Student: What is the starting design, and how does it sit on its target?

The target is the RNA-binding protein YhbY from Aeromonadales: MSLNSHQRQFLKAQAHSLKPVVLLGNDGLSESVLKEIDSSIEHHELIKIRVNAGEGRKDQALEAASKVNAELISLVGRVAVLFRQNKDGSRFILPR

The binder is an antibody Fv: VH: QVQLQESGPGLVKPSETLSLTCTVSGFSITGYDWHWVRQAPGKGLEWLGVINSNGNTEYNTPFTSRLTISVDTSKNQFSLKLSSVTAADTAVYYCARDYNGALDHWGQGTLVTVSS VL: EIVLTQSPDFQSVTPKEKVTITCRASQSVEWYLHWYQQKPDQSPKLLIKHASLSVSGIPSRFSGSGSGTDFTLTINSLEAEDAATYYCQQSEDYPWTFGQGTKLEIK

Co-folded model of the target and the binder:
């Protein structure tokens, strides 16, 4: 099911100590960057990425989440938290 | 191509139970969340509730005592029962598919009239 | 429960004009805000998801903006076929809610 606000708050707390696993460069959300994001989120389920600076950073973070079928949990500065729960063998038990 | 189709009686008497089924074709019901939304004639959209393929549900507050949503994965269907209906329950009822909070596919809707 | 209030309720517009519809939430929904178009006797159709993301098959004249509590749907050059009722919907928390709708007519 789509996440509720309590579940998103839980995931924000779980993400606190994570470091970005993907840093977007000059080419932004290239095919190779999206593949890297997809591989990382498949393995970890909850990841941080660093988006490009500027007014478009929210839209870029939302686009990244959408293209890898993930939810954007948080965007603080240039750091976006993405979540995609695995159907089988998830590491996360989401609260009610 | 994903298609959703509502089916059920178009006329229901007051105090009886409204029962509808949504048949999903062209795609498996598992892996998505499935919603019921209604619209009284000339009025706006009202969210009723949601079910996932595991049977977990959420209902809109006014309906928690009257509404049951269920899923039958073997038939690729999900269903709505609304008990103790009144004229205020007259509406077009839609089923819809949810992907990350957006209702991206809708059935064509079926009018249910509650009348003596 | 999160209340969504749209403005205006009704607008009569000339083709080719820019049209702006707003949606205000009673508390923050972050980016969990979606827009739908409903033509008479038809089902709603998703136009914009997550405040600003485009939807495949939707004309580029439709765009969305905002976050938190204040959101805008923009039609940059209105076509006659855009006469419809428009709804915002939030998915930040259950129960999900819709705005009351904005009806656009063509002059």
């Amino acid at each position: 099911m789509s996440l509720n606000s309590h579940q998103r708050q839980f995931l924000k707390a779980q993400a606190h100590s994570l470091k970005p696993v993907v840093l977007l460069g000059n080419d932004g959300l290239s095919e190779s960057v999206l593949k890297e994001i997809d591989s990382s989120i498949e393995h970890h389920e909850l990841i941080k990425i660093r988006v490009n600076a500027g007014e478009g950073r929210k839209d870029q973070a939302l686009e990244a989440a959408s293209k890898v079928n993930a939810e954007l949990i948080s965007l603080v500065g240039r750091v976006a938290v993405l979540f995609r729960q695995n159907k089988d063998g998830s590491r996360f038990i989401l609260p009610r | 191509q994903v298609q959703l189709q509502e089916s059920g009686p178009g006329l229901v008497k007051p105090s009886e139970t409204l029962s509808l089924t949504c048949t999903v074709s062209g795609f498996s019901i598992t892996g998505y969340d499935w919603h019921w939304v209604r619209q009284a004639p000339g009025k706006g959209l009202e969210w009723l509730g949601v079910i996932n393929s595991n049977g977990n549900t959420e209902y809109n507050t006014p309906f928690t005592s009257r509404l049951t949503i269920s899923v039958d994965t073997s038939k690729n269907q999900f269903s709505l029962k609304l008990s103790s209906v009144t004229a205020a329950d007259t509406a077009v009822y839609y089923c819809a598919r949810d992907y990350n909070g957006a209702l991206d596919h809708w059935g064509q809707g079926t009018l249910v009239t509650v009348s003596s | 429960e999160i209340v969504l209030t749209q403005s205006p309720d009704f607008q009569s517009v000339t083709p080719k004009e820019k049209v702006t519809i707003t949606c205000r939430a009673s508390q923050s929904v972050e980016w969990y805000l979606h827009w739908y178009q409903q033509k008479p006797d038809q089902s709603p159709k998703l136009l914009i998801k997550h405040a600003s993301l485009s939807v495949s098959g939707i004309p580029s004249r439709f765009s969305g903006s905002g976050s938190g509590t204040d959101f805008t749907l923009t039609i940059n050059s209105l076509e006659a076929e855009d006469a419809a009722t428009y709804y915002c919907q939030q998915s930040e928390d259950y129960p999900w809610t819709f705005g009351q709708g904005t009806k656009l007519e063509i002059k």

Tutor: Every structure and outcome here is computed, and none is measured. Numbering runs sequentially along each chain, with no antibody scheme. Binder residues carry VH or VL, and the others belong to the target.

VH Asp33, Asp98 and Gly101 gather around the target's first residues, Met1 and Ser2, while VH Tyr99 meets loop residue Asn69. VL Trp31 and Tyr32 hydrogen-bond to the strand backbone at target Leu72. VL Ser52 and Leu53 face the target helix bearing Asp59 and Leu62. VL Glu30 forms a salt bridge with Lys12, and VL Glu92 another with Arg8.

Student: What happens with phenylalanine in place of VH Asp33? The aspartate lies against Met1 and hydrogen-bonds to the backbone of Met1 and Ser2.

Tutor: The variant scores far below the start, which remains our working design. No reliable binding pose emerges. A phenyl ring cannot reproduce those hydrogen bonds, and its bulk may crowd the target's terminus.

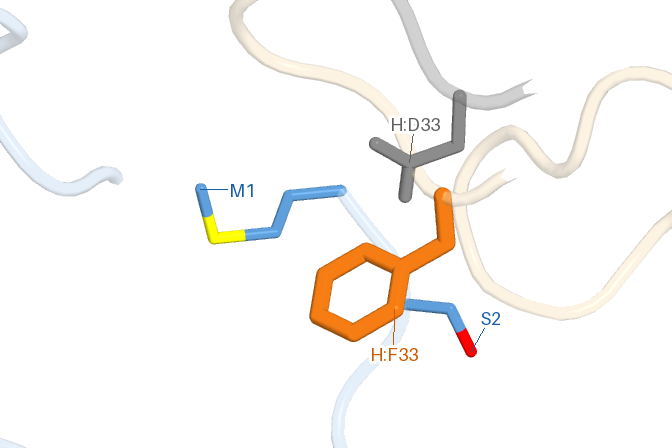
Phenylalanine in place of VH Asp33 near Met1 and Ser2, with the old side chain gray, the new one orange and target residues blue. The close-ups each come from a single predicted structure, whose polar contacts are dashed; some don't hold up in repeat predictions, and the text doesn't count them.

Student: And isoleucine in place of VH Asn52, which only grazes Met1?

Tutor: It scores about level with the working design and is not kept. Isoleucine finds no lasting contact, so it probably neither adds nor removes much.

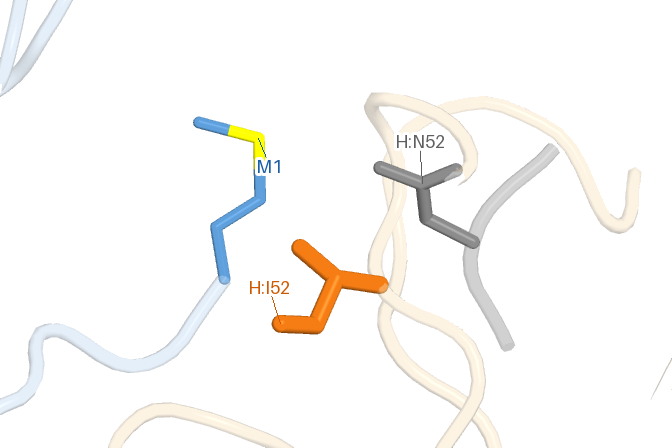
Isoleucine in place of VH Asn52, with target Met1.

Student: What about lysine in place of that same VH Asn52?

Tutor: This variant is expected to be a stronger binder and becomes the working design. Lysine hydrogen-bonds to the Ser2 backbone, suggesting that a long donor reaches where asparagine cannot. Elsewhere, VL Ser67 gains a hydrogen bond to Lys58, while VH Asp33 loses its bond to Met1 and VH Tyr99 its packing against Asn69.

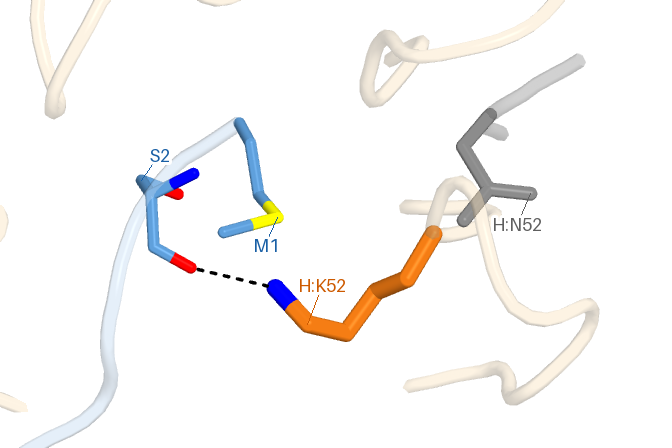
Lysine in place of VH Asn52, with target Met1 and Ser2.

Student: VH Asn100 brushes Met1, Ser2, Ala70 and Glu71. How does aspartate in its place fare?

Tutor: It scores far below the working design. Aspartate is almost the same shape, but it puts a negative charge close to Glu71, so repulsion is the likely cause.

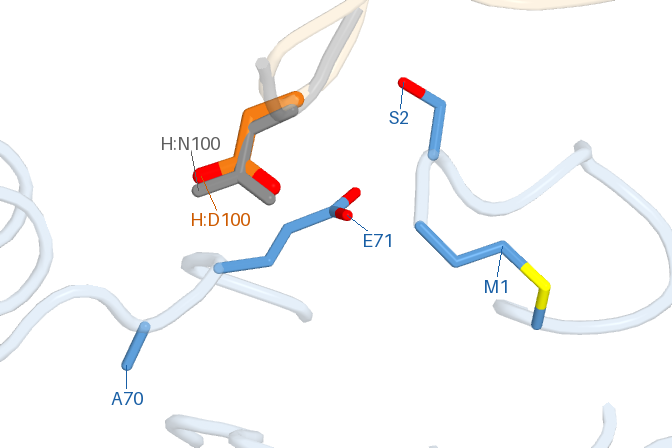
Aspartate in place of VH Asn100, with target Met1, Ser2, Ala70 and Glu71.

Student: What does glutamate do in place of VL Leu53, which rests against Leu62?

Tutor: A much weaker binder is expected, so leucine stays. Glutamate hydrogen-bonds to Ser66 and VL His50 now meets Leu62, but VL Ser67 loses its bond to Lys58. An exposed hydrogen bond competes with water, and probably cannot repay the loss of two leucines packed together.

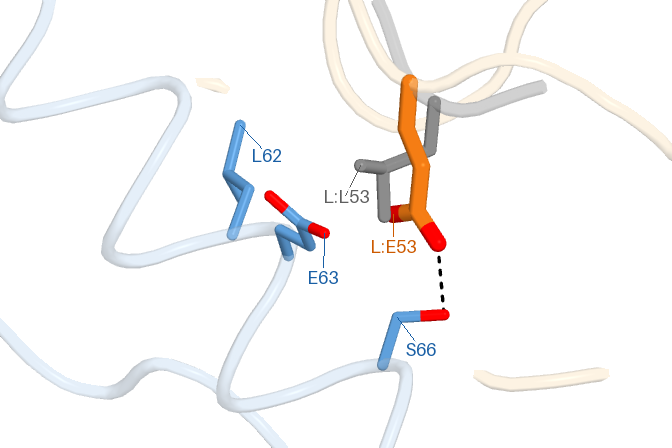
Glutamate in place of VL Leu53, with target Leu62, Glu63 and Ser66.

Student: Next door, VL Ser52 hydrogen-bonds to Asp59. What about tyrosine in its place?

Tutor: That scores far below the working design, with no dependable placement on the target. Tyrosine keeps a hydroxyl but carries it on a large ring, which may not fit so close to the helix.

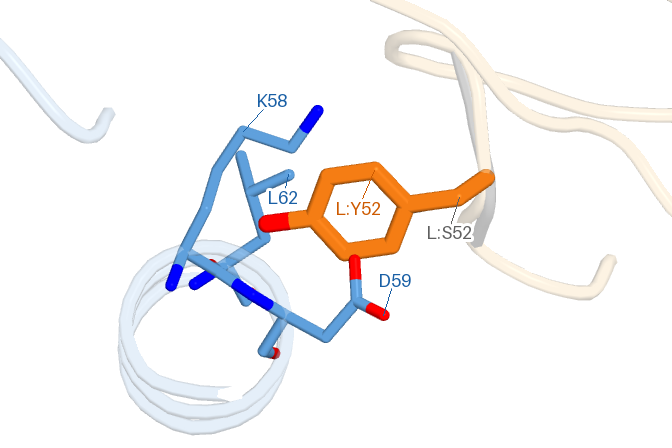
Tyrosine in place of VL Ser52, laid onto the earlier design's pose, with target Lys58, Asp59 and Leu62.

Student: Consider three mutations together: threonine in place of VH Asp98, histidine in place of VH Asn100, and aspartate in place of VL Glu30. The old residues respectively hydrogen-bond to Ser2, skim the terminus and the Ala70 region, and pair with Lys12.

Tutor: The combination scores above the working design, and all three mutations carry forward. VH His100 hydrogen-bonds to the Asn69 backbone and lies against Ala70. VH Thr98 hardly reaches Ser2, and VL Asp30 has no persistent contact. VH Lys52 and Asn54 settle against Met1, and the backbone bond from VH Gly101 to Ser2 reappears. Histidine is a plausible contributor, but this variant cannot separate the three effects.

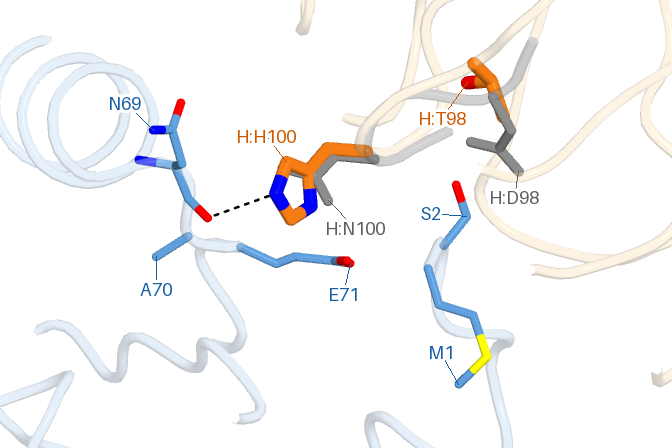
Histidine in place of VH Asn100 and threonine in place of VH Asp98, with target Met1, Ser2, Asn69, Ala70 and Glu71.

Student: How about asparagine in place of VH Asp33, aspartate in place of VH Thr57, and serine in place of VH Gly101? The first position touches Met1 and Ser2, the second nothing consistently, and the third bonds to Ser2 through its backbone.

Tutor: This set scores far below the working design and yields no trustworthy pose. Two of the mutations alter partners of Ser2, which could unsettle the terminus, though none can be blamed individually.

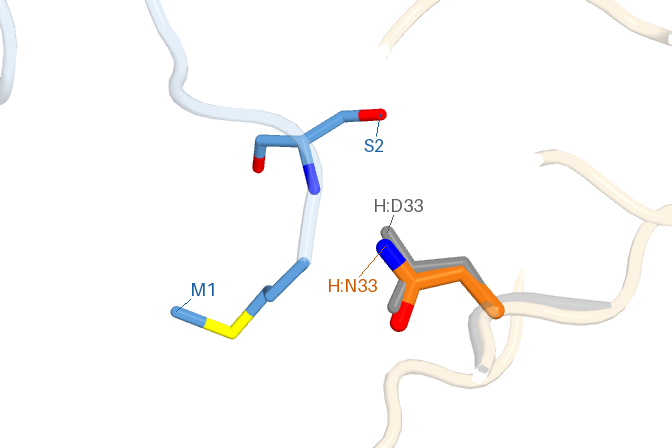
Asparagine in place of VH Asp33, laid onto the earlier design's pose, with target Met1 and Ser2.

Student: VH Tyr99 now makes only glancing contact with Asn69. What happens with glutamine in its place?

Tutor: The variant is expected to bind more strongly, and it becomes the working design. Glutamine hydrogen-bonds to Asn69, and VH His100 adds a bond to Asn69 and a backbone bond to Ser2. A flexible amide, able both to donate and to accept, seems to suit this polar loop and may help its neighbor settle.

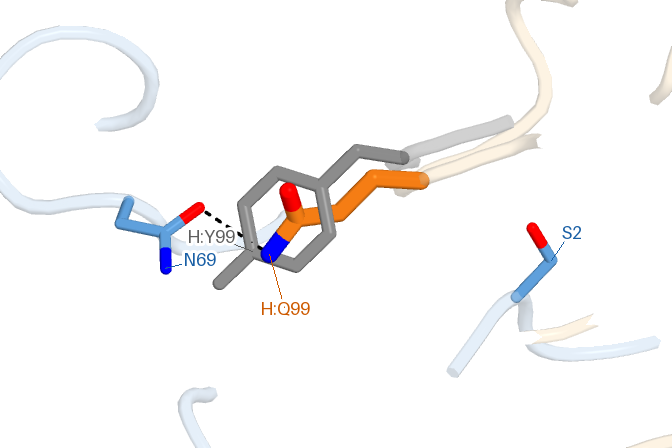
Glutamine in place of VH Tyr99, with target Ser2 and Asn69.

Student: And tyrosine in place of VH Asp33, which still contacts Met1 and bonds to the Ser2 backbone?

Tutor: It scores far below the working design, and its position on the target is uncertain. As with phenylalanine, a ring appears to be a poor substitute for the compact carboxylate, even with a hydroxyl added.

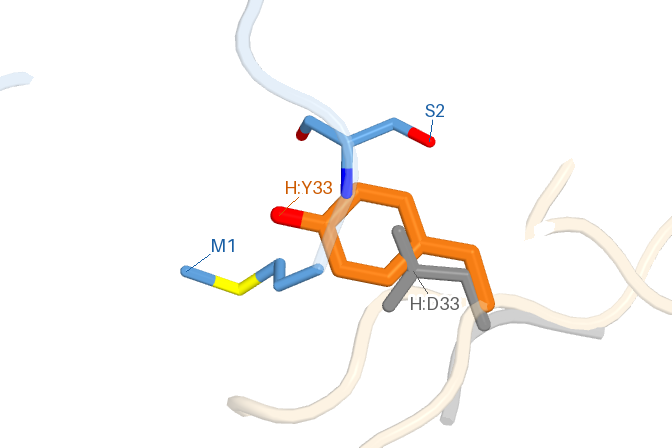
Tyrosine in place of VH Asp33, laid onto the earlier design's pose, with target Met1 and Ser2.

Student: What about serine in place of VH Lys52, leucine in place of VH Thr98, and glutamine in place of VL Asp93? Lysine lies against Met1, threonine grazes Ser2, and aspartate rests on Ser5.

Tutor: Together they are expected to make a much weaker binder. The new serine has no stable contact, leucine packs against Ser2, and glutamine only brushes Ser5 and Arg8. VL Trp31 gains contact with Ile73 and Leu75, but VH Asp33 leaves Met1, VH Gln99 loses its bond to Asn69, and VH His100 its bond to Ser2. The loosened VH network may outweigh the added packing, though the responsible mutation is unknown.

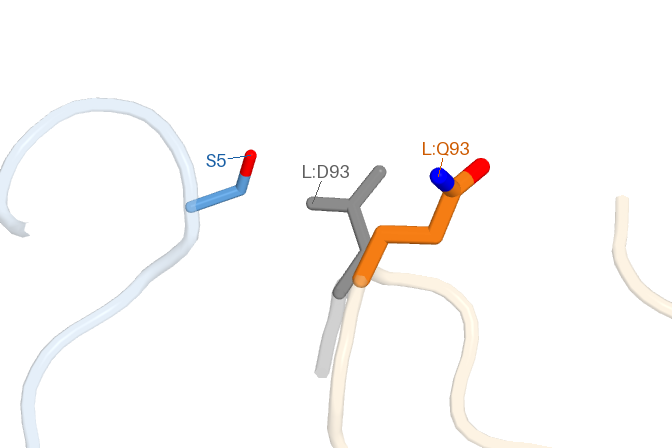
Glutamine in place of VL Asp93, with target Ser5.

Student: What does isoleucine do alone in place of VH Thr98, with its faint touch on Ser2?

Tutor: It scores below the working design, so threonine stays. Isoleucine touches Ser2 just as faintly. VH Asp33 gains a hydrogen bond to Ser2, but VH Gln99 loses its bond to Asn69, and VH His100 loses those to Ser2 and the Asn69 backbone. The larger, nonpolar side chain may act indirectly by shifting its own loop.

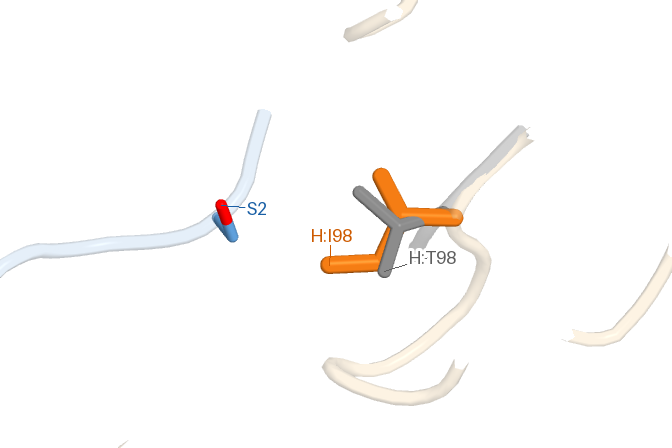
Isoleucine in place of VH Thr98, with target Ser2.

Student: Suppose we have leucine in place of VH Lys52, aspartate in place of VH Thr98, and aspartate in place of VL Glu92. The first two positions adjoin Met1 and Ser2, and the glutamate bonds to Ser5 and Arg8.

Tutor: The variant scores about the same, leaving the working design unchanged. Leucine keeps the Met1 packing, and VH Asp98 hydrogen-bonds to Ser2. VL Asp92 retains the salt bridge and backbone bond to Arg8, and meets Ser5 backbone to backbone. VH His100 loses its Ser2 bond and VL Asp93 its Ser5 contact, so gains and losses may cancel.

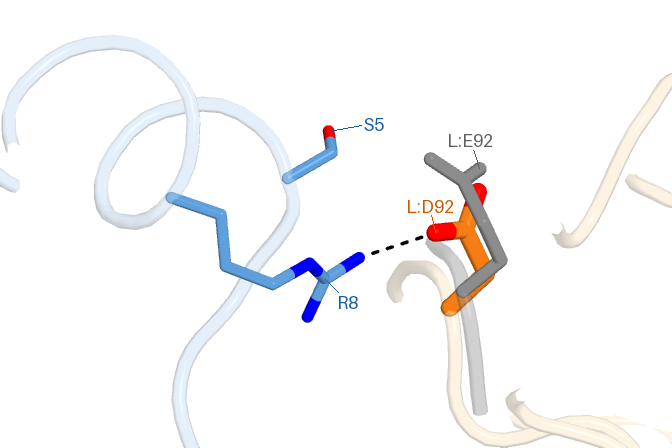
Aspartate in place of VL Glu92, with target Ser5 and Arg8.

Student: VH Asn56 lies against Arg96 and hydrogen-bonds to it. How does glutamate in its place compare?

Tutor: Predicted binding is essentially unchanged, and asparagine stays. Glutamate forms a salt bridge with Arg96, but at the target's presumably mobile end, that may be worth no more than the contacts it replaces.

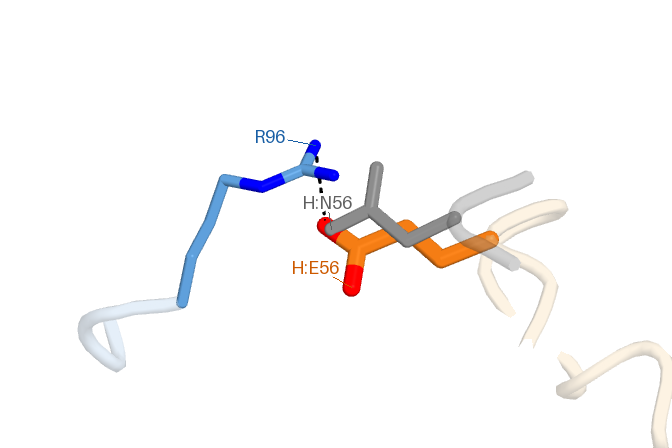
Glutamate in place of VH Asn56, with target Arg96.

Student: What about lysine in place of VH Asp33, the partner of Met1 and Ser2?

Tutor: It scores far below the working design, without a convincing pose. Lysine is longer, reverses the charge and cannot accept a backbone hydrogen bond. Every variant at this position is consistent with a preference for a short, acidic acceptor.

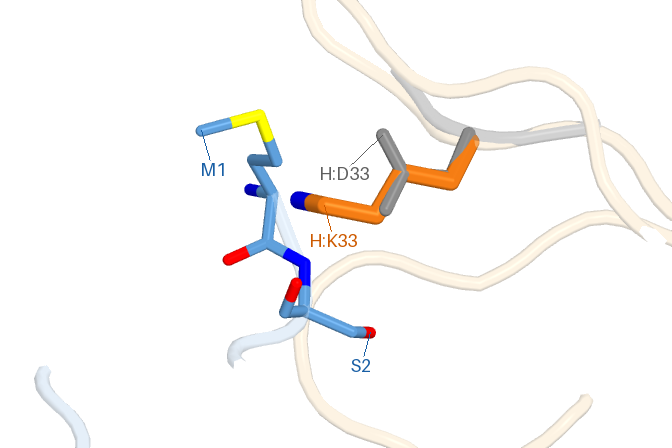
Lysine in place of VH Asp33, laid onto the earlier design's pose, with target Met1 and Ser2.

Student: And tyrosine in place of VH Lys52, tyrosine in place of VH Gln99, and glycine in place of VH His100? Lysine contacts Met1, glutamine bonds to Asn69, and histidine engages Ser2, Asn69 and Ala70.

Tutor: A much weaker binder is expected, and no clear pose emerges. Replacing both partners of Asn69 may undo that part of the interface, but crowding near Met1 could also contribute.

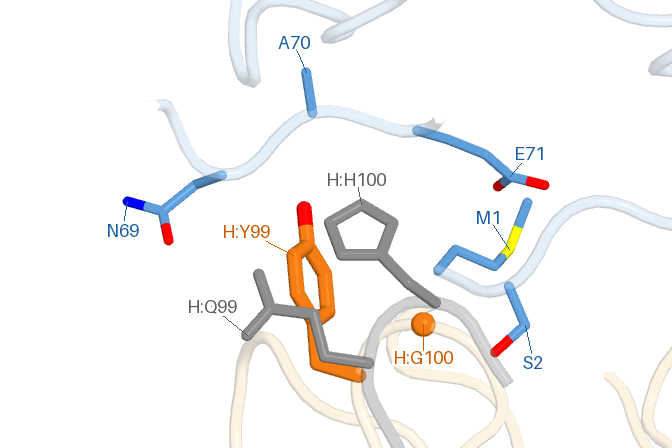
Glycine in place of VH His100 and tyrosine in place of VH Gln99, with target Met1, Ser2, Asn69, Ala70 and Glu71.

Student: Which design ranks highest overall?

Tutor: The working design with VH Lys52, Thr98, Gln99 and His100, plus VL Asp30. It scores far above the start, and its interface is predicted with confidence.

Its sequence is: VH: QVQLQESGPGLVKPSETLSLTCTVSGFSITGYDWHWVRQAPGKGLEWLGVIKSNGNTEYNTPFTSRLTISVDTSKNQFSLKLSSVTAADTAVYYCARTQHGALDHWGQGTLVTVSS VL: EIVLTQSPDFQSVTPKEKVTITCRASQSVDWYLHWYQQKPDQSPKLLIKHASLSVSGIPSRFSGSGSGTDFTLTINSLEAEDAATYYCQQSEDYPWTFGQGTKLEIK

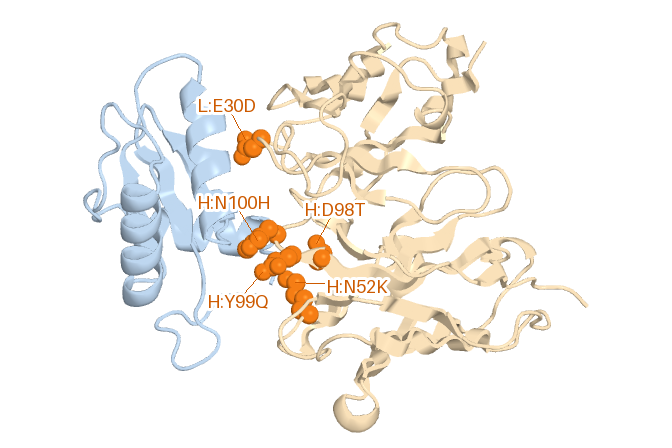
The whole final complex, with the target pale blue, the binder pale orange and side chains that differ from the start as orange spheres.

Student: So what does this target want from a binder?

Tutor: The predictions favor a polar network around Met1, Ser2 and Asn69. That means aspartate at VH 33, a long side chain such as lysine at VH 52, and glutamine at VH 99. Histidine at VH 100 also fits, though its benefit is not isolated, and VH 98 seems best kept small and polar.

Against the helix, they favor a small serine at VL 52 and a nonpolar leucine at VL 53. An acid at VL 92 pairs with Arg8. VL Trp31 and Tyr32 supply aromatic packing and hydrogen bonds to the target strand, although no variant tests them.

The predictions argue against rings or positive charge at VH 33, a large ring at VL 52, and acids at VL 53 or at VH 100 beside Glu71. They also suggest judging each new contact by what it displaces, since a fresh hydrogen bond or salt bridge does not always raise a design's standing.